How can a small helical binder cover a surface that mixes flexible methionines, aromatic rings and aliphatic side chains with scattered polar and charged groups? This is the problem posed by a largely helical site on the NIF system FeS cluster assembly NifU C-terminal domain-containing protein. Every structure and effect on binding here is a computed prediction, not a measurement.

Target: MNSMADIDPQMILDSVGPVQAILDAHDGVVNVMDTSGGVITISLEGGCTGCSSTPMTAMQIYYSLMKLDQVNDVIFVNGELPAYMRSFINQKLGIEQ

The starting binder, our first baseline, faces the site with two helices: RKKFSRSEWKKQARENIEFLKEAKEYMKKEIEEKAGKNQKEAEELMKFIRAIEEWIELMKKFLED

The two are predicted to dock like this:
Amino acid sequence: MNSMADIDPQMILDSVGPVQAILDAHDGVVNVMDTSGGVITISLEGGCTGCSSTPMTAMQIYYSLMKLDQVNDVIFVNGELPAYMRSFINQKLGIEQ
Amino acid sequence: RKKFSRSEWKKQARENIEFLKEAKEYMKKEIEEKAGKNQKEAEELMKFIRAIEEWIELMKKFLED
């Protein structure tokens, strides 16, 4: 049971399941920095930080988390999610922002 | 408690594959628009498409098991 104010970071990590397995194969790490108010702040570290697949990783995490009712937004610390990808996903999920 | 059962994990992987295919088509349209304006951005989008194809293949391997 989670309150509206706080989401368990482990639930967030569990929600990216298949993405995490691929990240583990590339020595990539997903860190959940904050979940206050349903705004999930993510830090991507490890092997994917310097490669061209980093925005694609961010795209998949954003999609997986924004589908959750408890999640209001997802922010990537280093801006790994391109604006056009964020817009595409929001349109796909019916989210206005 | 358990994270995902095998069937739930496979279902999420299939949904991600379909999402990635749609994202690829969206990026192809972006490439056509940017190729007339900014060649470097178009080349970066092409790199994203190749990365998407690689991730689709990785997820398909997970489904085979």

The first candidate carries F19K. Binder Phe19, in helix 1, lies against the target's Met59, Tyr63, Phe88 and Ile89. The variant is predicted to bind more weakly than the baseline. It has no reliably modelled pose, but a charged amine is probably a poor replacement for a ring among such nonpolar neighbors.

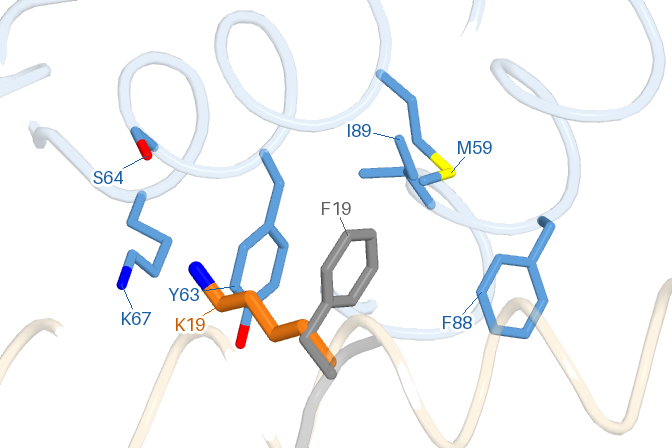
F19K, overlaid on the baseline pose, with the old side chain gray, the new one orange, and target residues including Met59, Tyr63, Phe88 and Ile89 blue. Dashes in these pictures mark polar contacts in a single prediction; a bond that most other predictions lack is treated as absent in the text.

I52V shortens a helix 2 side chain that touches target Met56. It seems inconsequential for predicted binding. Valine still reaches Met56, suggesting that the extra carbon is dispensable, and the baseline stays.

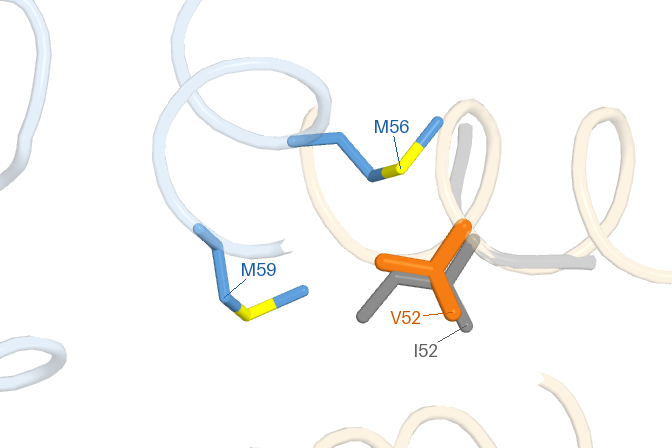
I52V with target Met56 and Met59.

W9F alters the helix 1 ring resting on target Gly17, Pro18 and Ala21. Once it is in the sequence, predicted affinity is far higher. Phenylalanine keeps these partners, while binder Gln12 gains contact with target Ser15 and hydrogen bonds to the backbone of Asp14 and Gly17. The smaller ring may let the helix settle closer to this shallow surface. This candidate becomes the baseline.

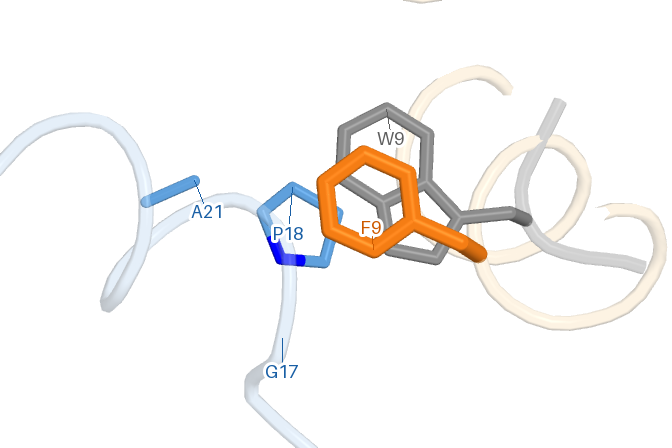
W9F with target Gly17, Pro18 and Ala21.

Y26F removes the hydroxyl from a helix 1 ring that meets target Phe88. The variant's computed affinity is maintained. Phe26 touches target Tyr84 as well as Phe88, and the hydroxyl appears to matter little. The baseline keeps tyrosine.

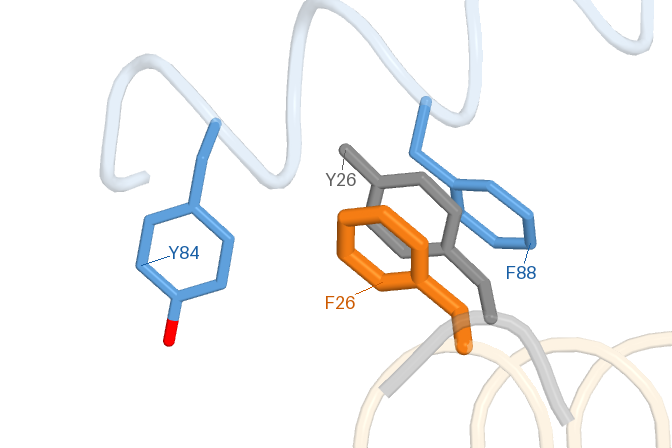
Y26F with target Tyr84 and Phe88.

W55F changes a helix 2 residue nestled among target Val19, Ile22, Met56 and Gln60. This candidate is expected to bind far more weakly. Phenylalanine no longer reaches Val19, and binder Gln12 loses its hydrogen bond to Gly17. Despite some new contacts elsewhere, a single ring seems too small for the space the indole fills.

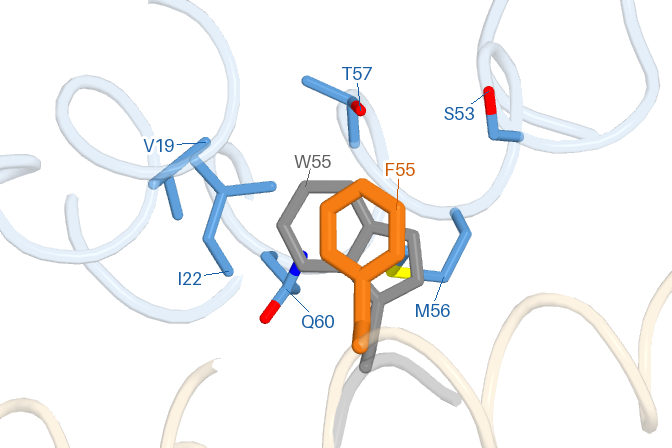
W55F with target Val19, Ile22, Met56 and Gln60.

K2L falls in the binder's N-terminal loop, where lysine has no lasting contact with the target. It appears to make no difference to predicted binding. Leucine finds no partner either, and the baseline is unchanged.

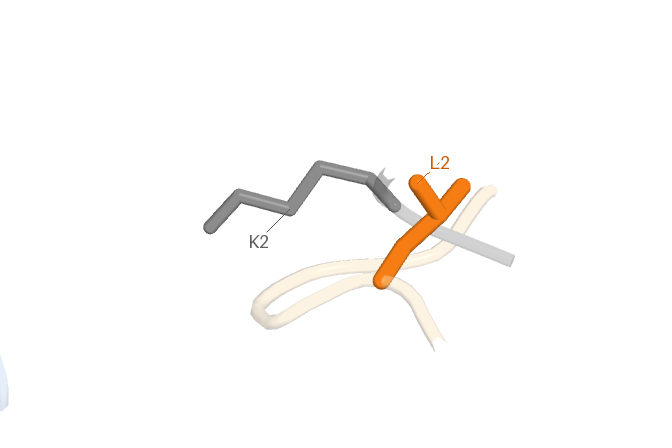
K2L, with no target residue near enough to draw.

The next candidate combines F9M, Y26F, M27V and M59Y. Binder Phe9 covers target Gly17, Pro18 and Ala21, Tyr26 meets Phe88, Met27 meets Met85, and the binder's Met59, in helix 2, touches Pro18, Val19 and Ile22. With these substitutions, expected affinity is lower. Met9 misses Ala21, Val27 scarcely reaches Met85, and binder Gln12 loses its hydrogen bonds to the backbone, although Tyr59 gains one to target Gln60. Thinner packing may be responsible, but no single substitution can be blamed.

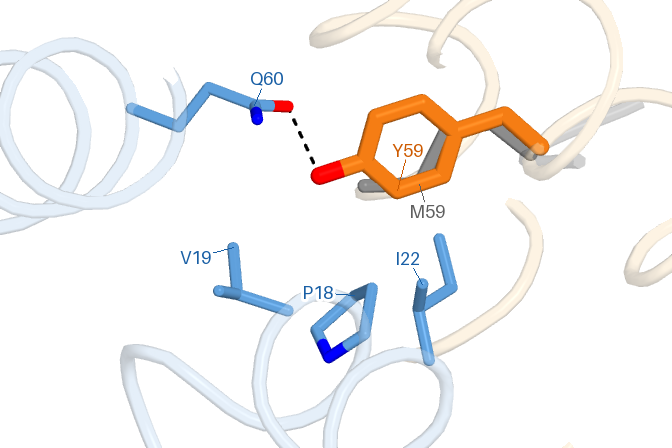
M59Y with target Pro18, Val19, Ile22 and Gln60.

Another combination is E22D, Y26F, L58G and M59Y. Binder Glu22 forms a salt bridge with target Lys92, Tyr26 meets Phe88, and Leu58 and Met59 both touch Ile22, the methionine also reaching Pro18 and Val19. The variant's modelled affinity increases. Asp22 keeps the salt bridge and lies against Lys92, Phe26 adds Tyr84, and Gly58 largely gives up Ile22. Tyr59 covers Pro18 and Ile22 while hydrogen bonding to Gln60, and binder Trp55 gains target Leu23 and Thr57. Better packing around these rings is plausible, though the credit belongs to the set. All four substitutions enter the baseline.

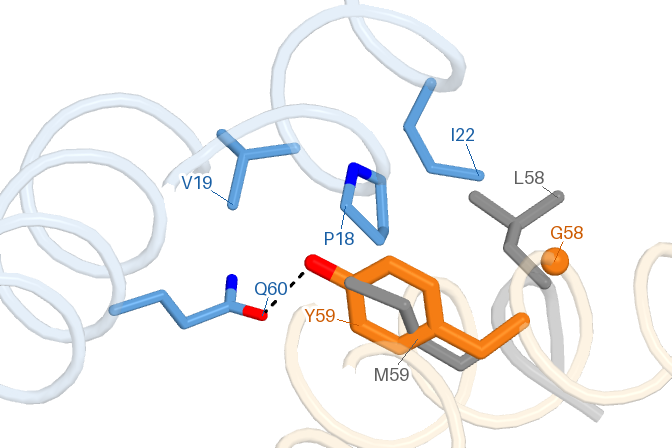
M59Y and L58G with target Pro18, Val19, Ile22 and Gln60.

Now M27V is made alone, where the binder's helix 1 methionine spans target Met56, Met59 and Met85. Predicted binding is weaker than the baseline's. Valine only grazes Met85, so a short, branched side chain apparently cannot bridge this methionine cluster.

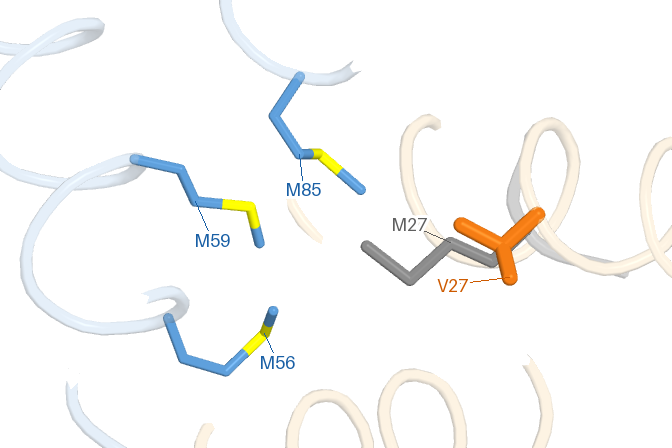
M27V with target Met56, Met59 and Met85.

F48H replaces a helix 2 ring touching target Ser52, Pro55, Met56 and Met85. It seems neutral for predicted binding. Histidine retains the methionines and hydrogen bonds to target Tyr84, perhaps offsetting the lost packing. Phe48 stays.

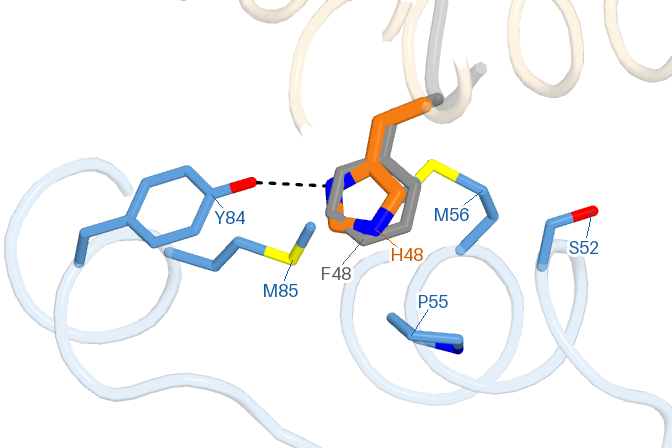
F48H with target Ser52, Pro55, Met56, Tyr84 and Met85.

A23E changes a small helix 1 residue lying against target Met59 and Phe88. Once it is present, computed affinity is far lower. Glutamate has the same neighbors, while binder Phe19, Phe26 and Met27 each lose contact with part of the target. The likely costs are crowding and burial of an unpaired charge.

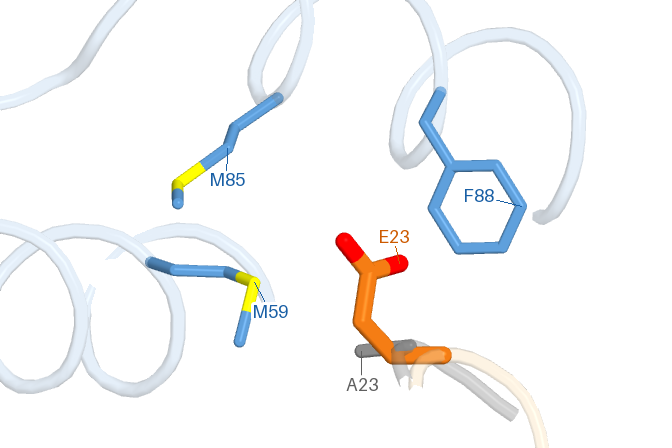
A23E with target Met59, Met85 and Phe88.

Q12H, M27L, L45V and W55H come together. Binder Gln12 touches target Ser15 and Pro18, Met27 spans the methionine cluster, and Leu45 meets Tyr84. Trp55 contacts Val19, Ile22, Leu23, Thr57 and Gln60 and hydrogen bonds to Ser53. The variant's predicted affinity drops sharply. His55 touches only Met56, His12 loses Ser15, Leu27 shifts to Tyr84 and Met85, and Val45 hardly reaches Tyr84. Binder Glu15 also loses its salt bridge to target Lys67. Losing the indole may contribute, as with W55F, but its effect is not isolated here.

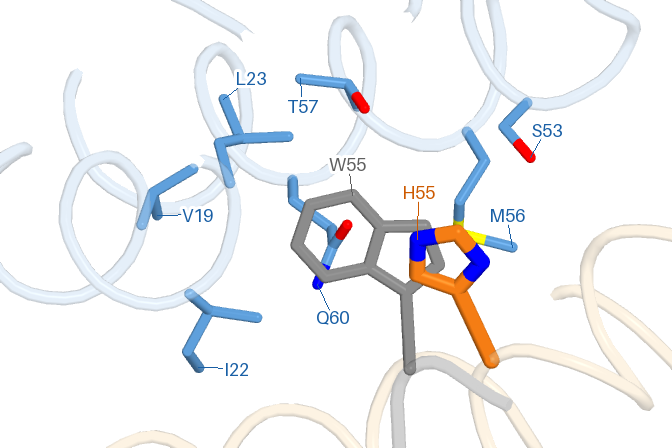
W55H with target Val19, Ile22, Leu23, Ser53, Met56, Thr57 and Gln60.

Y59I replaces the binder ring that covers target Pro18 and Ile22 and hydrogen bonds to Gln60. The candidate is predicted to bind far more weakly. Its pose is too uncertain to describe. Since methionine also served here, the trouble may be isoleucine's shorter, branched shape as well as the missing hydroxyl.

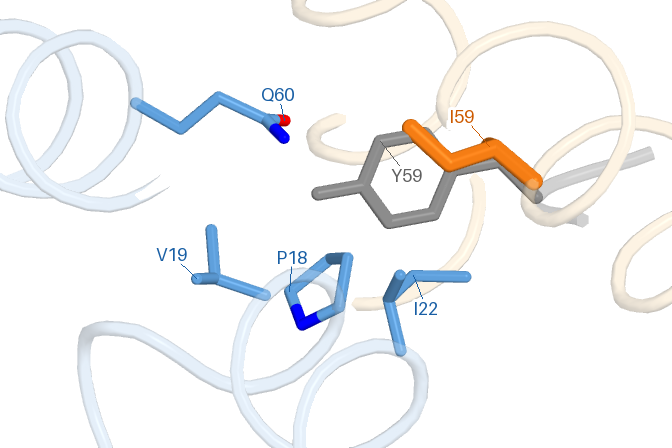
Y59I with target Pro18, Val19, Ile22 and Gln60.

F62N, late in helix 2, removes a ring touching target Pro18, Ala21 and Ile22. It seems to leave predicted binding as it was. Asparagine merely brushes Ala21 and Ile22, suggesting that this peripheral packing contributes little. The baseline retains Phe62.

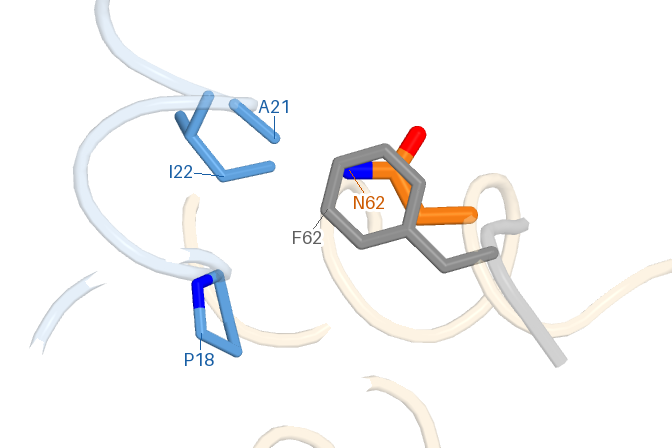
F62N with target Pro18, Ala21 and Ile22.

Next come R1Q, F4N, F9Y and N16T. Binder Arg1 touches target Gln10, Phe4 touches Asp14, Phe9 covers Gly17, Pro18 and Ala21, and Asn16 skims Pro18, Val19, Gln60 and Ser64. With these in place, expected affinity is much lower. Gln1 disengages, Asn4 stays by Asp14, Thr16 meets Gln60, and Tyr9 loses Ala21. Binder Ala13 also leaves Pro18. The added hydroxyl might disturb a close fit, but the substitutions cannot be separated.

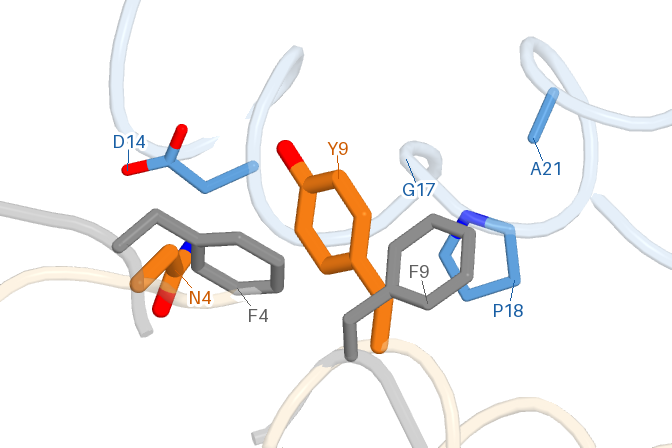
F9Y and F4N with target Asp14, Gly17, Pro18 and Ala21.

L20Y enlarges a helix 1 residue resting on target Gln60. The variant's computed affinity falls steeply. No dependable pose emerges, so contacts cannot explain the result, though the ring may simply lack room.

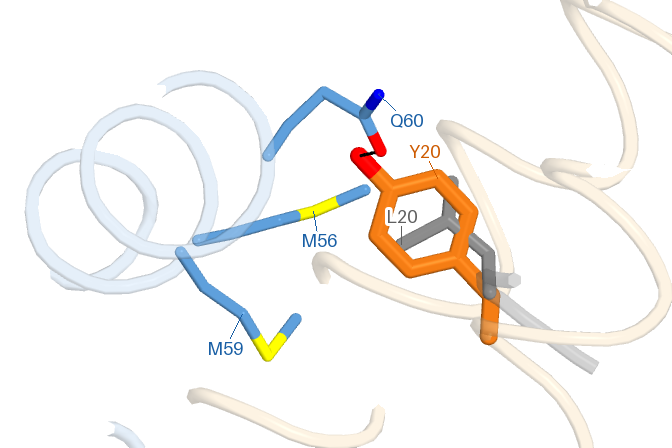
L20Y with target Met56, Met59 and Gln60.

E41F alters a helix 2 glutamate with no persistent target contact. This candidate is predicted to bind more strongly. Phe41 reaches target Tyr84, and although binder Met27 loses Met85, the new aromatic contact probably extends the nonpolar interface. The substitution joins the baseline.

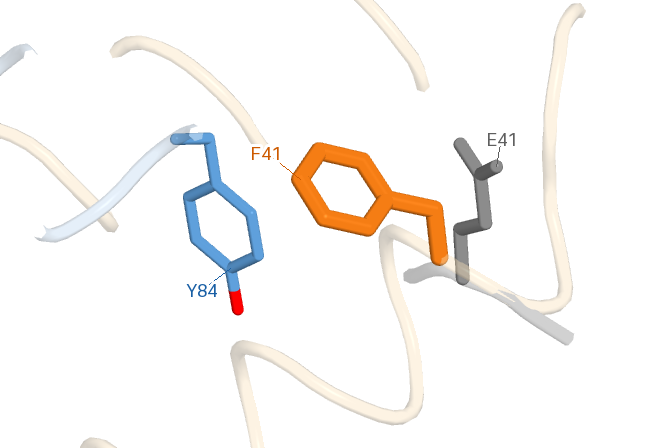
E41F with target Tyr84.

F4N, M27F, F48L and F62W form another candidate. Binder Phe4 touches target Asp14, Met27 touches Met56 and Met59, Phe48 covers Pro55, Met56 and Met85, and Phe62 meets Ala21 and Ile22. Together the changes seem strongly unfavorable to predicted binding. Asn4 disengages, Phe27 trades Met56 for Met85, Leu48 keeps only Met56, and Trp62 only Ala21. Packing thins in several places, so the cause may be shared.

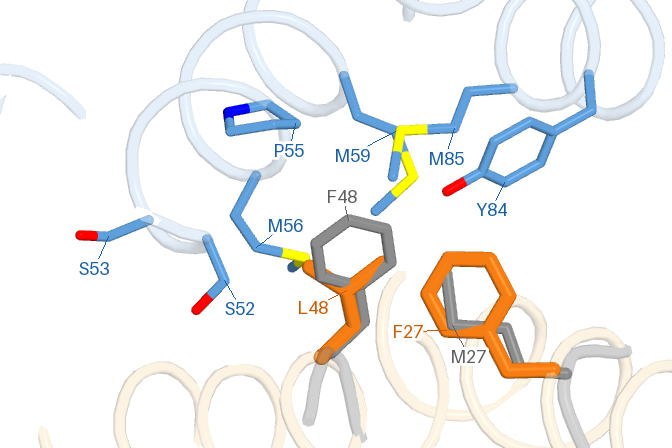
F48L and M27F with target Pro55, Met56, Met59, Tyr84 and Met85.

The best design carries W9F, E22D, Y26F, E41F, L58G and M59Y. It has a confidently modelled interface and is predicted to bind far better than the starting binder.

Its sequence: RKKFSRSEFKKQARENIEFLKDAKEFMKKEIEEKAGKNQKFAEELMKFIRAIEEWIEGYKKFLED

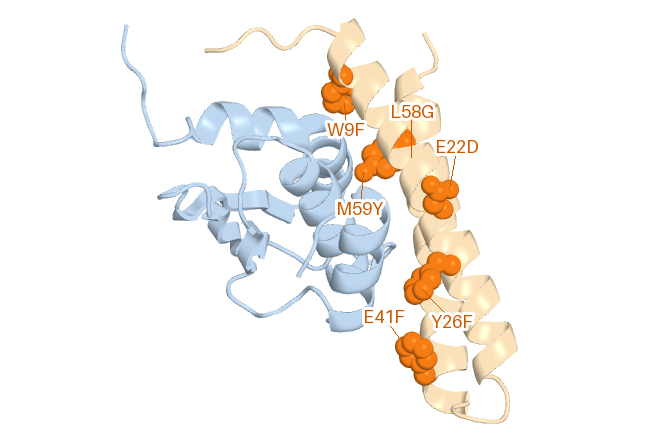
The final complex, with the target pale blue, the binder pale orange, and side chains that differ from the start as orange spheres.

The predictions favor aromatic side chains sized to each part of this target. Binder position 9 prefers phenylalanine to tryptophan over target Gly17, Pro18 and Ala21, while position 55 prefers tryptophan among Val19, Ile22 and Leu23. Binder Phe19 suits the patch around target Tyr63, Phe88 and Ile89, and Phe41 extends coverage to Tyr84. Position 59 favors reach, with tyrosine spanning Pro18, Ile22 and Gln60. Between the rings, the models favor a long, flexible methionine at 27, a small alanine at 23 and leucine at 20.

Polar contacts complete the modelled interface, with binder Glu15 and Asp22 pairing with target Lys67 and Lys92, and Gln12 bonding to the Asp14 backbone. Binder positions 2, 26, 48, 52 and 62 tolerate the single substitutions tried. What the predictions disfavor is charge at 19 or 23, a bulky ring at 20, a smaller ring at 55, and short, branched side chains at 27 or 59.